The target is an ABM domain-containing protein from Enterobacterales, and the binder is a 122-residue nanobody. All structures and changes in affinity described here are computational predictions that no experiment has checked.

Target sequence: MSDKPILIIASMIAKPGKGDELYEVLQRCVPPSRLEQGNVHYDLYRSVENSDSFLFHETWKNAAAVDLHEAQPHFLTLLKEAGPLLAEAPLINKI

Starting nanobody: QVQLVESGGGLVQAGGSLRLSCAASGSTSGIDPIGWYRQAPGKQRELVAVISSRGRTGYADSVEGRSTISSDNAKNTVYLQLSSLKPEDTAVYYCNALRINIGSPSLFDEYWGQGTQVTVSS

In silico complex, binder last:
Amino acid sequence: MSDKPILIIASMIAKPGKGDELYEVLQRCVPPSRLEQGNVHYDLYRSVENSDSFLFHETWKNAAAVDLHEAQPHFLTLLKEAGPLLAEAPLINKI
Amino acid sequence: QVQLVESGGGLVQAGGSLRLSCAASGSTSGIDPIGWYRQAPGKQRELVAVISSRGRTGYADSVEGRSTISSDNAKNTVYLQLSSLKPEDTAVYYCNALRINIGSPSLFDEYWGQGTQVTVSS
């Protein structure tokens, strides 16, 4: 369990018309997340059919790497800035 | 509603050790995780170590192999043992506690202690 890679799919939907604002918040988290030692990949996608809809596709080396990521200042800043822009709570799946 | 009090900082020579303590009080139900951060003069605050409510630990690369985070749930206290200290470890060390709060605009509650100074002399 603790040594298995963790796949994360996180879906985020901006309030109508806030897609560009949300994009700017989310993309700032990408470079520092990729520099984390436990990160395998960290990719942001934007839906071509709904420009307010985003998806993070991430793989982490293990659960401890995810715990570290979720405590990083860049991650916490993402939550603080994204929260007011979201139409609904993020949908997060960890596999 | 949650108070965090750090202790155990001080002046130590390079190669030495310190144990930092973070005592939590107040409405501590649902706190997960607790982390140690540090901030050196002129630098951004950085994560040092984190411990989950289930005891899983994680360490920043800069302290991996030289630090141990642990908890004593009976005392509501989290410890950070630092060893093989280097002058670059000189910083104010802060304890932080998080609580998921999906009903709030920021999606979580965040609590910080006042910090404890660690100074490592060469």

Residues are numbered sequentially along each chain, not by an antibody scheme. The nanobody sits against a largely helical surface of the target. From its framework, Y37 hydrogen-bonds to the backbone of target A71 and rests on P73, L47 lies against L68, A71 and Q72, and D61 meets Q37. In CDR2, V50 covers target D67 and L68, while R56 lies along A63 and forms a salt bridge with D67. In CDR3, L98 meets target L76, S106 meets K80, L107 rests on G83 and P90, F108 spans L76, L79 and K80, and E110 pairs with the charge of K80.

Each mutant is built from and compared with the reference, the best design so far. Mutations always refer to the nanobody.

R56→T, in CDR2, sharply decreases predicted affinity. The model no longer settles on a reliable pose. Threonine is short and neutral, so it cannot reproduce the arginine's salt bridge with target D67, a likely reason for the drop.

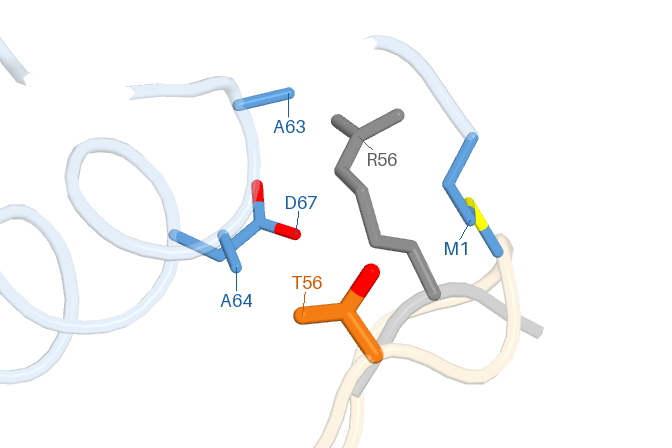
R56→T near target A63, A64 and D67, with the old side chain in gray, the new one in orange and target residues in blue. In every panel, a dashed line is a polar contact in that particular model; only those that persist from model to model count as bonds in the text.

With T57→A, in CDR2, predicted affinity increases. Both side chains only graze target A64, and the one addition is a hydrogen bond elsewhere, from nanobody D61 to target Q37. These contacts do not clearly explain the gain. The mutant becomes the reference.

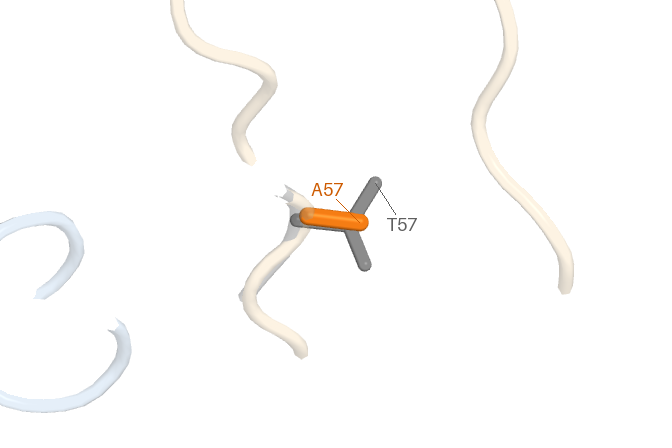
T57→A, with no target residue near enough to be drawn.

Combining G58→T and Y59→L in CDR2 with F108→H in CDR3 brings a large decrease in predicted affinity. T58 presses on target A64 and L68, which glycine only brushed, while L59 remains as marginal as the tyrosine. The more polar H108 keeps target L79 and K80 but gives up L76. Nanobody V50 also loses target L68, and the D61 hydrogen bond disappears. The mutations' individual effects cannot be separated here.

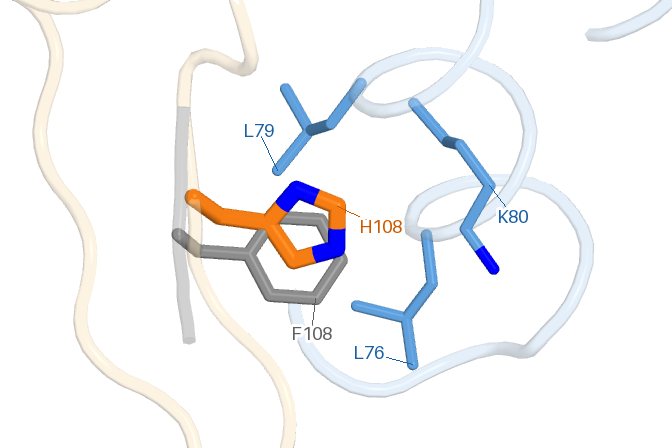
F108→H beside target L76, L79 and K80.

L107→I, in CDR3, greatly decreases predicted affinity. The leucine lay on target G83 and P90, but its isomer yields no dependable pose. Isoleucine is similarly hydrophobic but branches closer to the backbone, which suggests that shape matters at this spot.

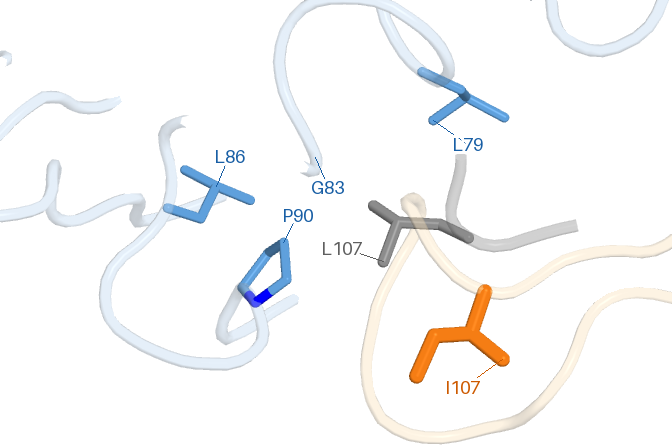
L107→I near target L79, G83, L86 and P90.

Predicted affinity also decreases steeply with L107→S. Again the model cannot place the nanobody with confidence. A small, polar serine presumably cannot cover the nonpolar surface of target G83 and P90 as leucine does.

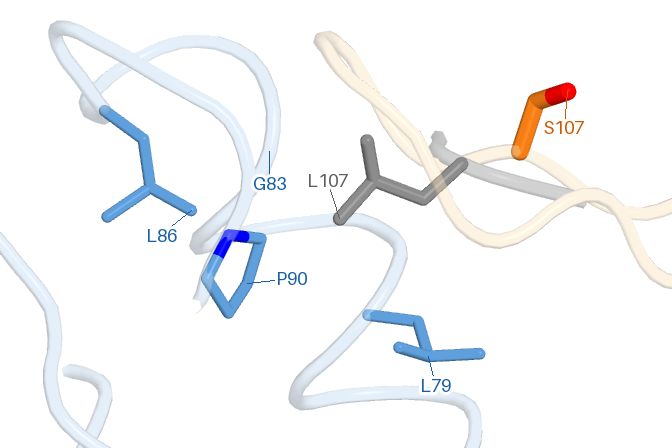
L107→S near target L79, G83, L86 and P90.

The CDR3 mutations S106→N, F108→V and E110→A together decrease predicted affinity. All the original residues touched target K80, and none of the replacements does: N106 and A110 make no lasting contact, and V108 keeps only target L79. New packing, including nanobody I102 on target P90, apparently fails to compensate. Losing the K80 salt bridge is a plausible cause, though it is not tested alone.

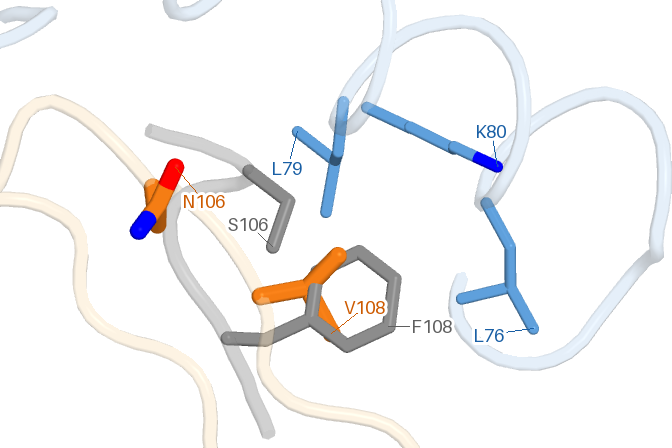
F108→V and S106→N, shown with target L76, L79 and K80.

For A57→T and G58→N in CDR2 plus G103→W in CDR3, predicted affinity decreases markedly. The nanobody adopts a different pose. Positions 57 and 58 give up their light contact with target A64, N58 instead skims target K94, and W103 lies on target V48, where glycine had no stable partner. A new contact is of little use if the established interface is rearranged to make it.

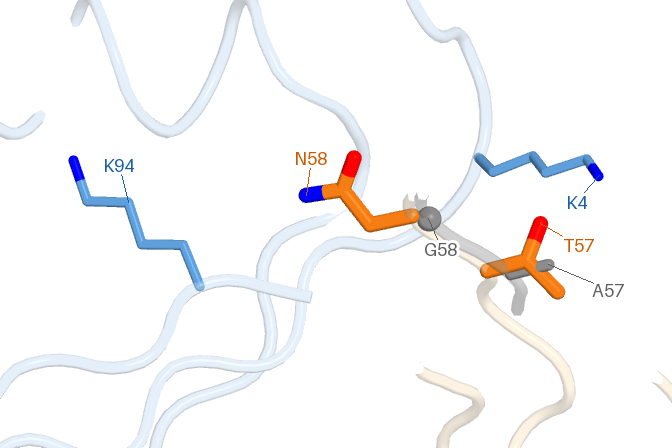
G58→N and A57→T with target K4 and K94, the old binder overlaid on the new pose.

G58→T on its own causes a large decrease in predicted affinity. No convincing pose emerges. Glycine sits just within reach of target A64 and L68, so there may be no room for a side chain, or the backbone may need glycine's flexibility. This mutation could be enough to account for the earlier result with Y59→L and F108→H.

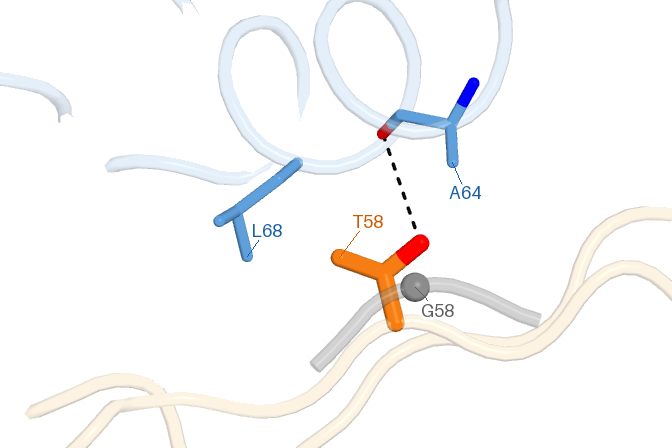
G58→T next to target A64 and L68.

When V50→I in CDR2 joins S106→D and L107→I in CDR3, predicted affinity decreases substantially. The pose is too uncertain to show what becomes of the old contacts with target D67, L68, K80, G83 and P90. Since L107→I has this effect alone, little can be learned about the other two mutations.

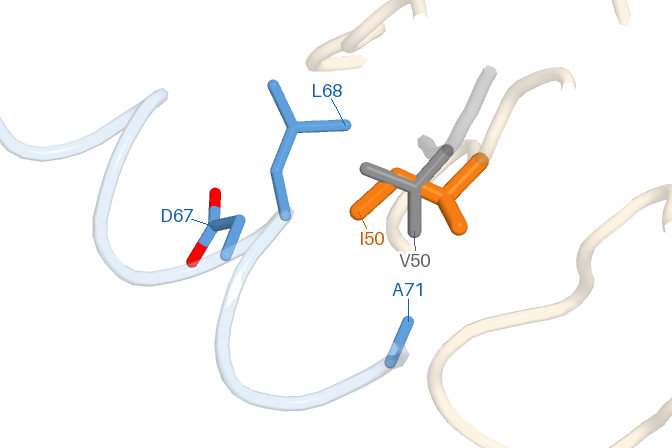
V50→I near target D67, L68 and A71.

S52→I, in CDR2, strongly decreases predicted affinity. Serine scarcely touched target D67, whereas isoleucine packs against it, and nanobody V50 gains target A71. More contact is not necessarily better: a bulky hydrocarbon may crowd the aspartate and shield its charge from water without offering a polar partner.

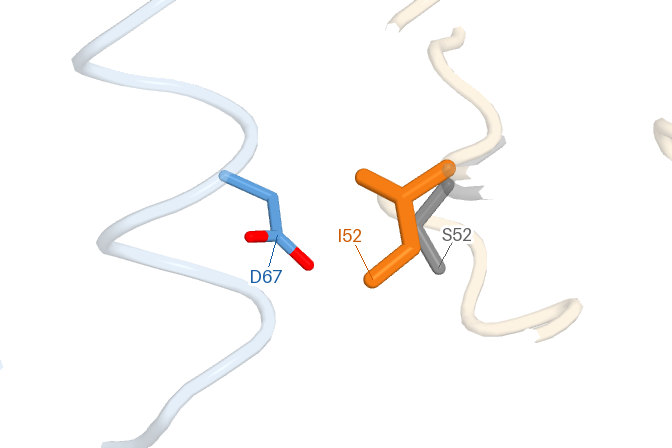
S52→I beside target D67.

A large decrease in predicted affinity follows P105→Y in CDR3. Proline lightly touched target L79, G83 and P84, but tyrosine finds no consistent partner. Nanobody S106 also leaves target K80, and the D61 hydrogen bond is lost. Proline restricts the backbone, so its role may be to hold the loop in shape.

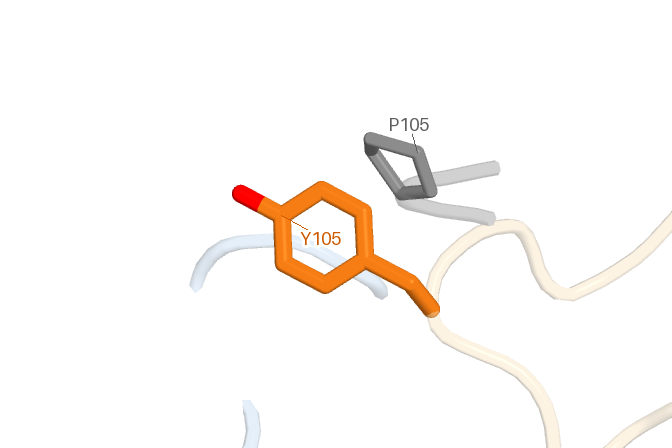
P105→Y with the old binder overlaid on the new pose and no target residue close enough to be drawn.

With S52→K and R56→K in CDR2 and S106→W in CDR3, predicted affinity decreases considerably. K52 forms salt bridges with target D67 and E70, but K56 only brushes D67, losing the arginine's bridge. Position 106 switches from target K80 to G83, L86, A89 and P90, while nanobody L107 loses G83 and P90. The new contacts seem largely to displace existing ones.

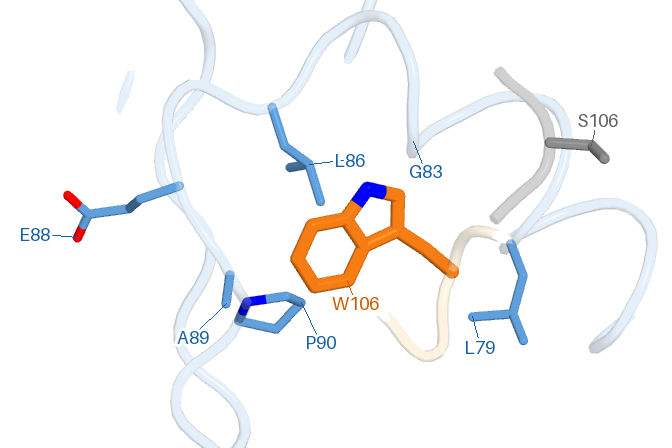
S106→W near target G83, L86, A89 and P90, the old binder overlaid on the new pose.

S52→A leaves predicted affinity essentially unchanged. Like serine, alanine only just reaches target D67, suggesting that the hydroxyl is dispensable and small size matters more. Elsewhere, nanobody R56 gains target A64 and the D61 hydrogen bond is lost. The reference keeps S52.

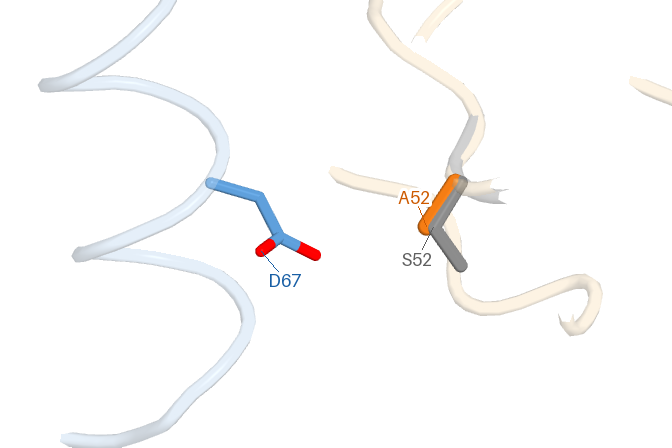
S52→A beside target D67.

Y59→W, in CDR2, decreases predicted affinity by a wide margin. Tyrosine had only glancing contact with target L68, yet tryptophan leaves the model without a reliable pose. The contacts do not explain this, though the larger ring might disturb the neighboring nanobody structure.

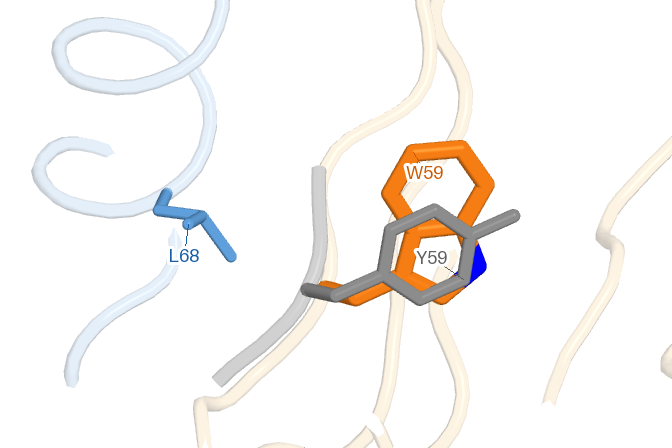
Y59→W near target L68.

P33→Y, in CDR1, increases predicted affinity. Proline made no lasting contact, whereas tyrosine both packs against and hydrogen-bonds to target D67 and E70. Its ring supplies surface and its hydroxyl a polar partner, a pairing that probably suits this acidic patch. Nanobody V50 and L98 also gain target A71, and R56 gains A64, although S106 leaves K80. The reference now carries Y33 and A57.

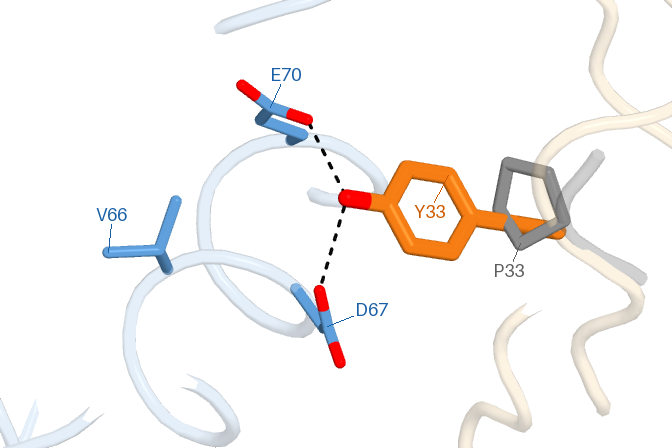
P33→Y with target V66, D67 and E70.

Predicted affinity decreases sharply with S52→N. Asparagine only skims target D67 and A71, while nanobody V50 loses target A71 and I100 loses E70, although I102 gains A89. Since polar asparagine and nonpolar isoleucine both fare poorly and alanine is tolerated, limited space is the simplest inference.

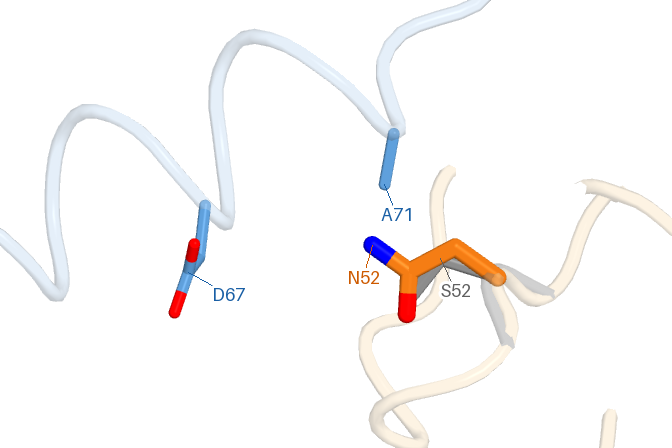
S52→N near target D67 and A71, the old binder overlaid on the new pose.

Y33→N, R56→S and F108→Y, one in each CDR, produce a large decrease in predicted affinity. N33 keeps only a hydrogen bond to the backbone of target E70, S56 trades the D67 salt bridge for a hydrogen bond, and Y108 lacks the contact with target L76. Nanobody S52 and R54 engage D67, but the pose shifts and framework L47 loses target L68, A71 and Q72. That loss may outweigh the new polar contacts.

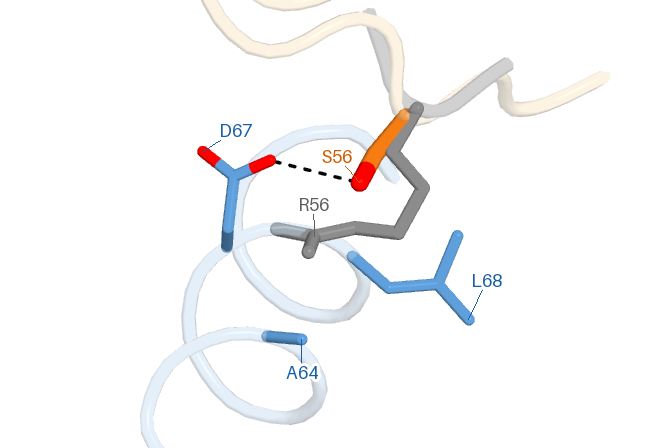
R56→S near target A64, D67 and L68, the old binder overlaid on the new pose.

The CDR3 mutations I100→F, I102→Y and F108→V together increase predicted affinity. F100 retains target E70 and extends to F75 and L79, while Y102 retains L79 and P90 and adds I92. The smaller V108 touches only L79, but nanobody E110 now lies on target L76 and L107 reaches L86. The aromatic rings plausibly cover this hydrophobic surface more fully, though no mutation can be credited individually. All three enter the reference.

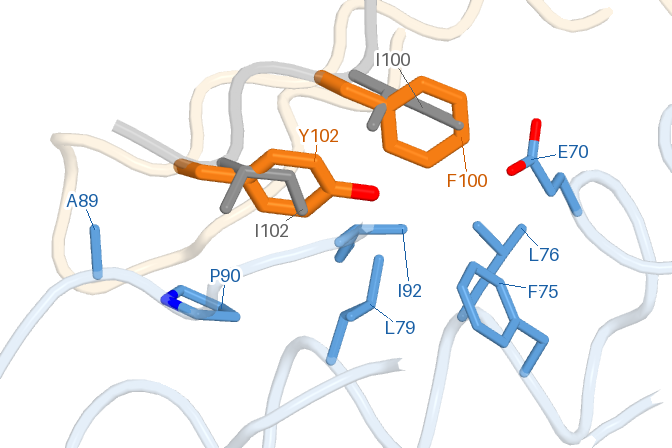
I102→Y and I100→F among target E70, F75, L79, P90 and I92.

Introducing V50→K in CDR2 with S106→N and V108→Y in CDR3 greatly decreases predicted affinity. K50 keeps valine's partners and adds a salt bridge with target D67, N106 remains peripheral, and Y108 spreads from target L79 to L76 and K80. However, nanobody Y37 loses target P73, L47 loses Q72 and L107 loses L86. The larger side chains may keep the rest of the interface from seating closely.

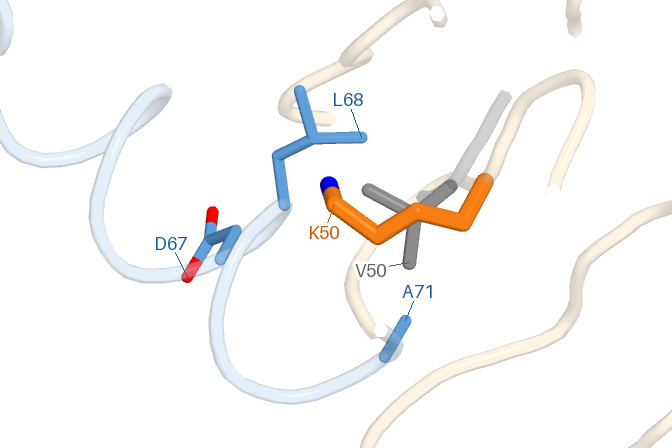
V50→K near target D67, L68 and A71.

The best design overall carries P33→Y, T57→A, I100→F, I102→Y and F108→V. Its predicted affinity is far higher than that of the starting nanobody, and its interface is modeled with confidence.

Final nanobody: QVQLVESGGGLVQAGGSLRLSCAASGSTSGIDYIGWYRQAPGKQRELVAVISSRGRAGYADSVEGRSTISSDNAKNTVYLQLSSLKPEDTAVYYCNALRFNYGSPSLVDEYWGQGTQVTVSS

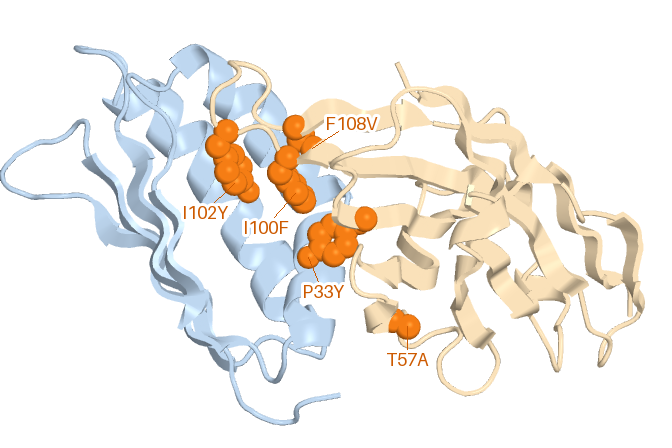
The final complex, with the target in pale blue, the nanobody in pale orange and side chains that differ from the start as orange spheres.

The predictions favor a binder that matches both the acidic and the hydrophobic parts of this target. At target D67 and E70, they favor arginine at nanobody position 56 for the salt bridge and tyrosine at 33 for packing and hydrogen bonding. Across target F75, L79, G83, L86, P90 and I92, they favor leucine at 107, along with the combination of aromatic residues at 100 and 102 and valine at 108. Between these regions, Y37, L47, V50 and L98 pack around target A71, while E110 pairs with target K80. These contacts persist in the best design, though they are not tested individually.

Near the interface, the models prefer small residues: serine or alanine at 52, alanine at 57 and glycine at 58. They disfavor tryptophan in place of Y59, tyrosine in place of P105, and even an isomer in place of L107. Extra bulk or charge is also best avoided where it costs the existing framework and CDR3 contacts.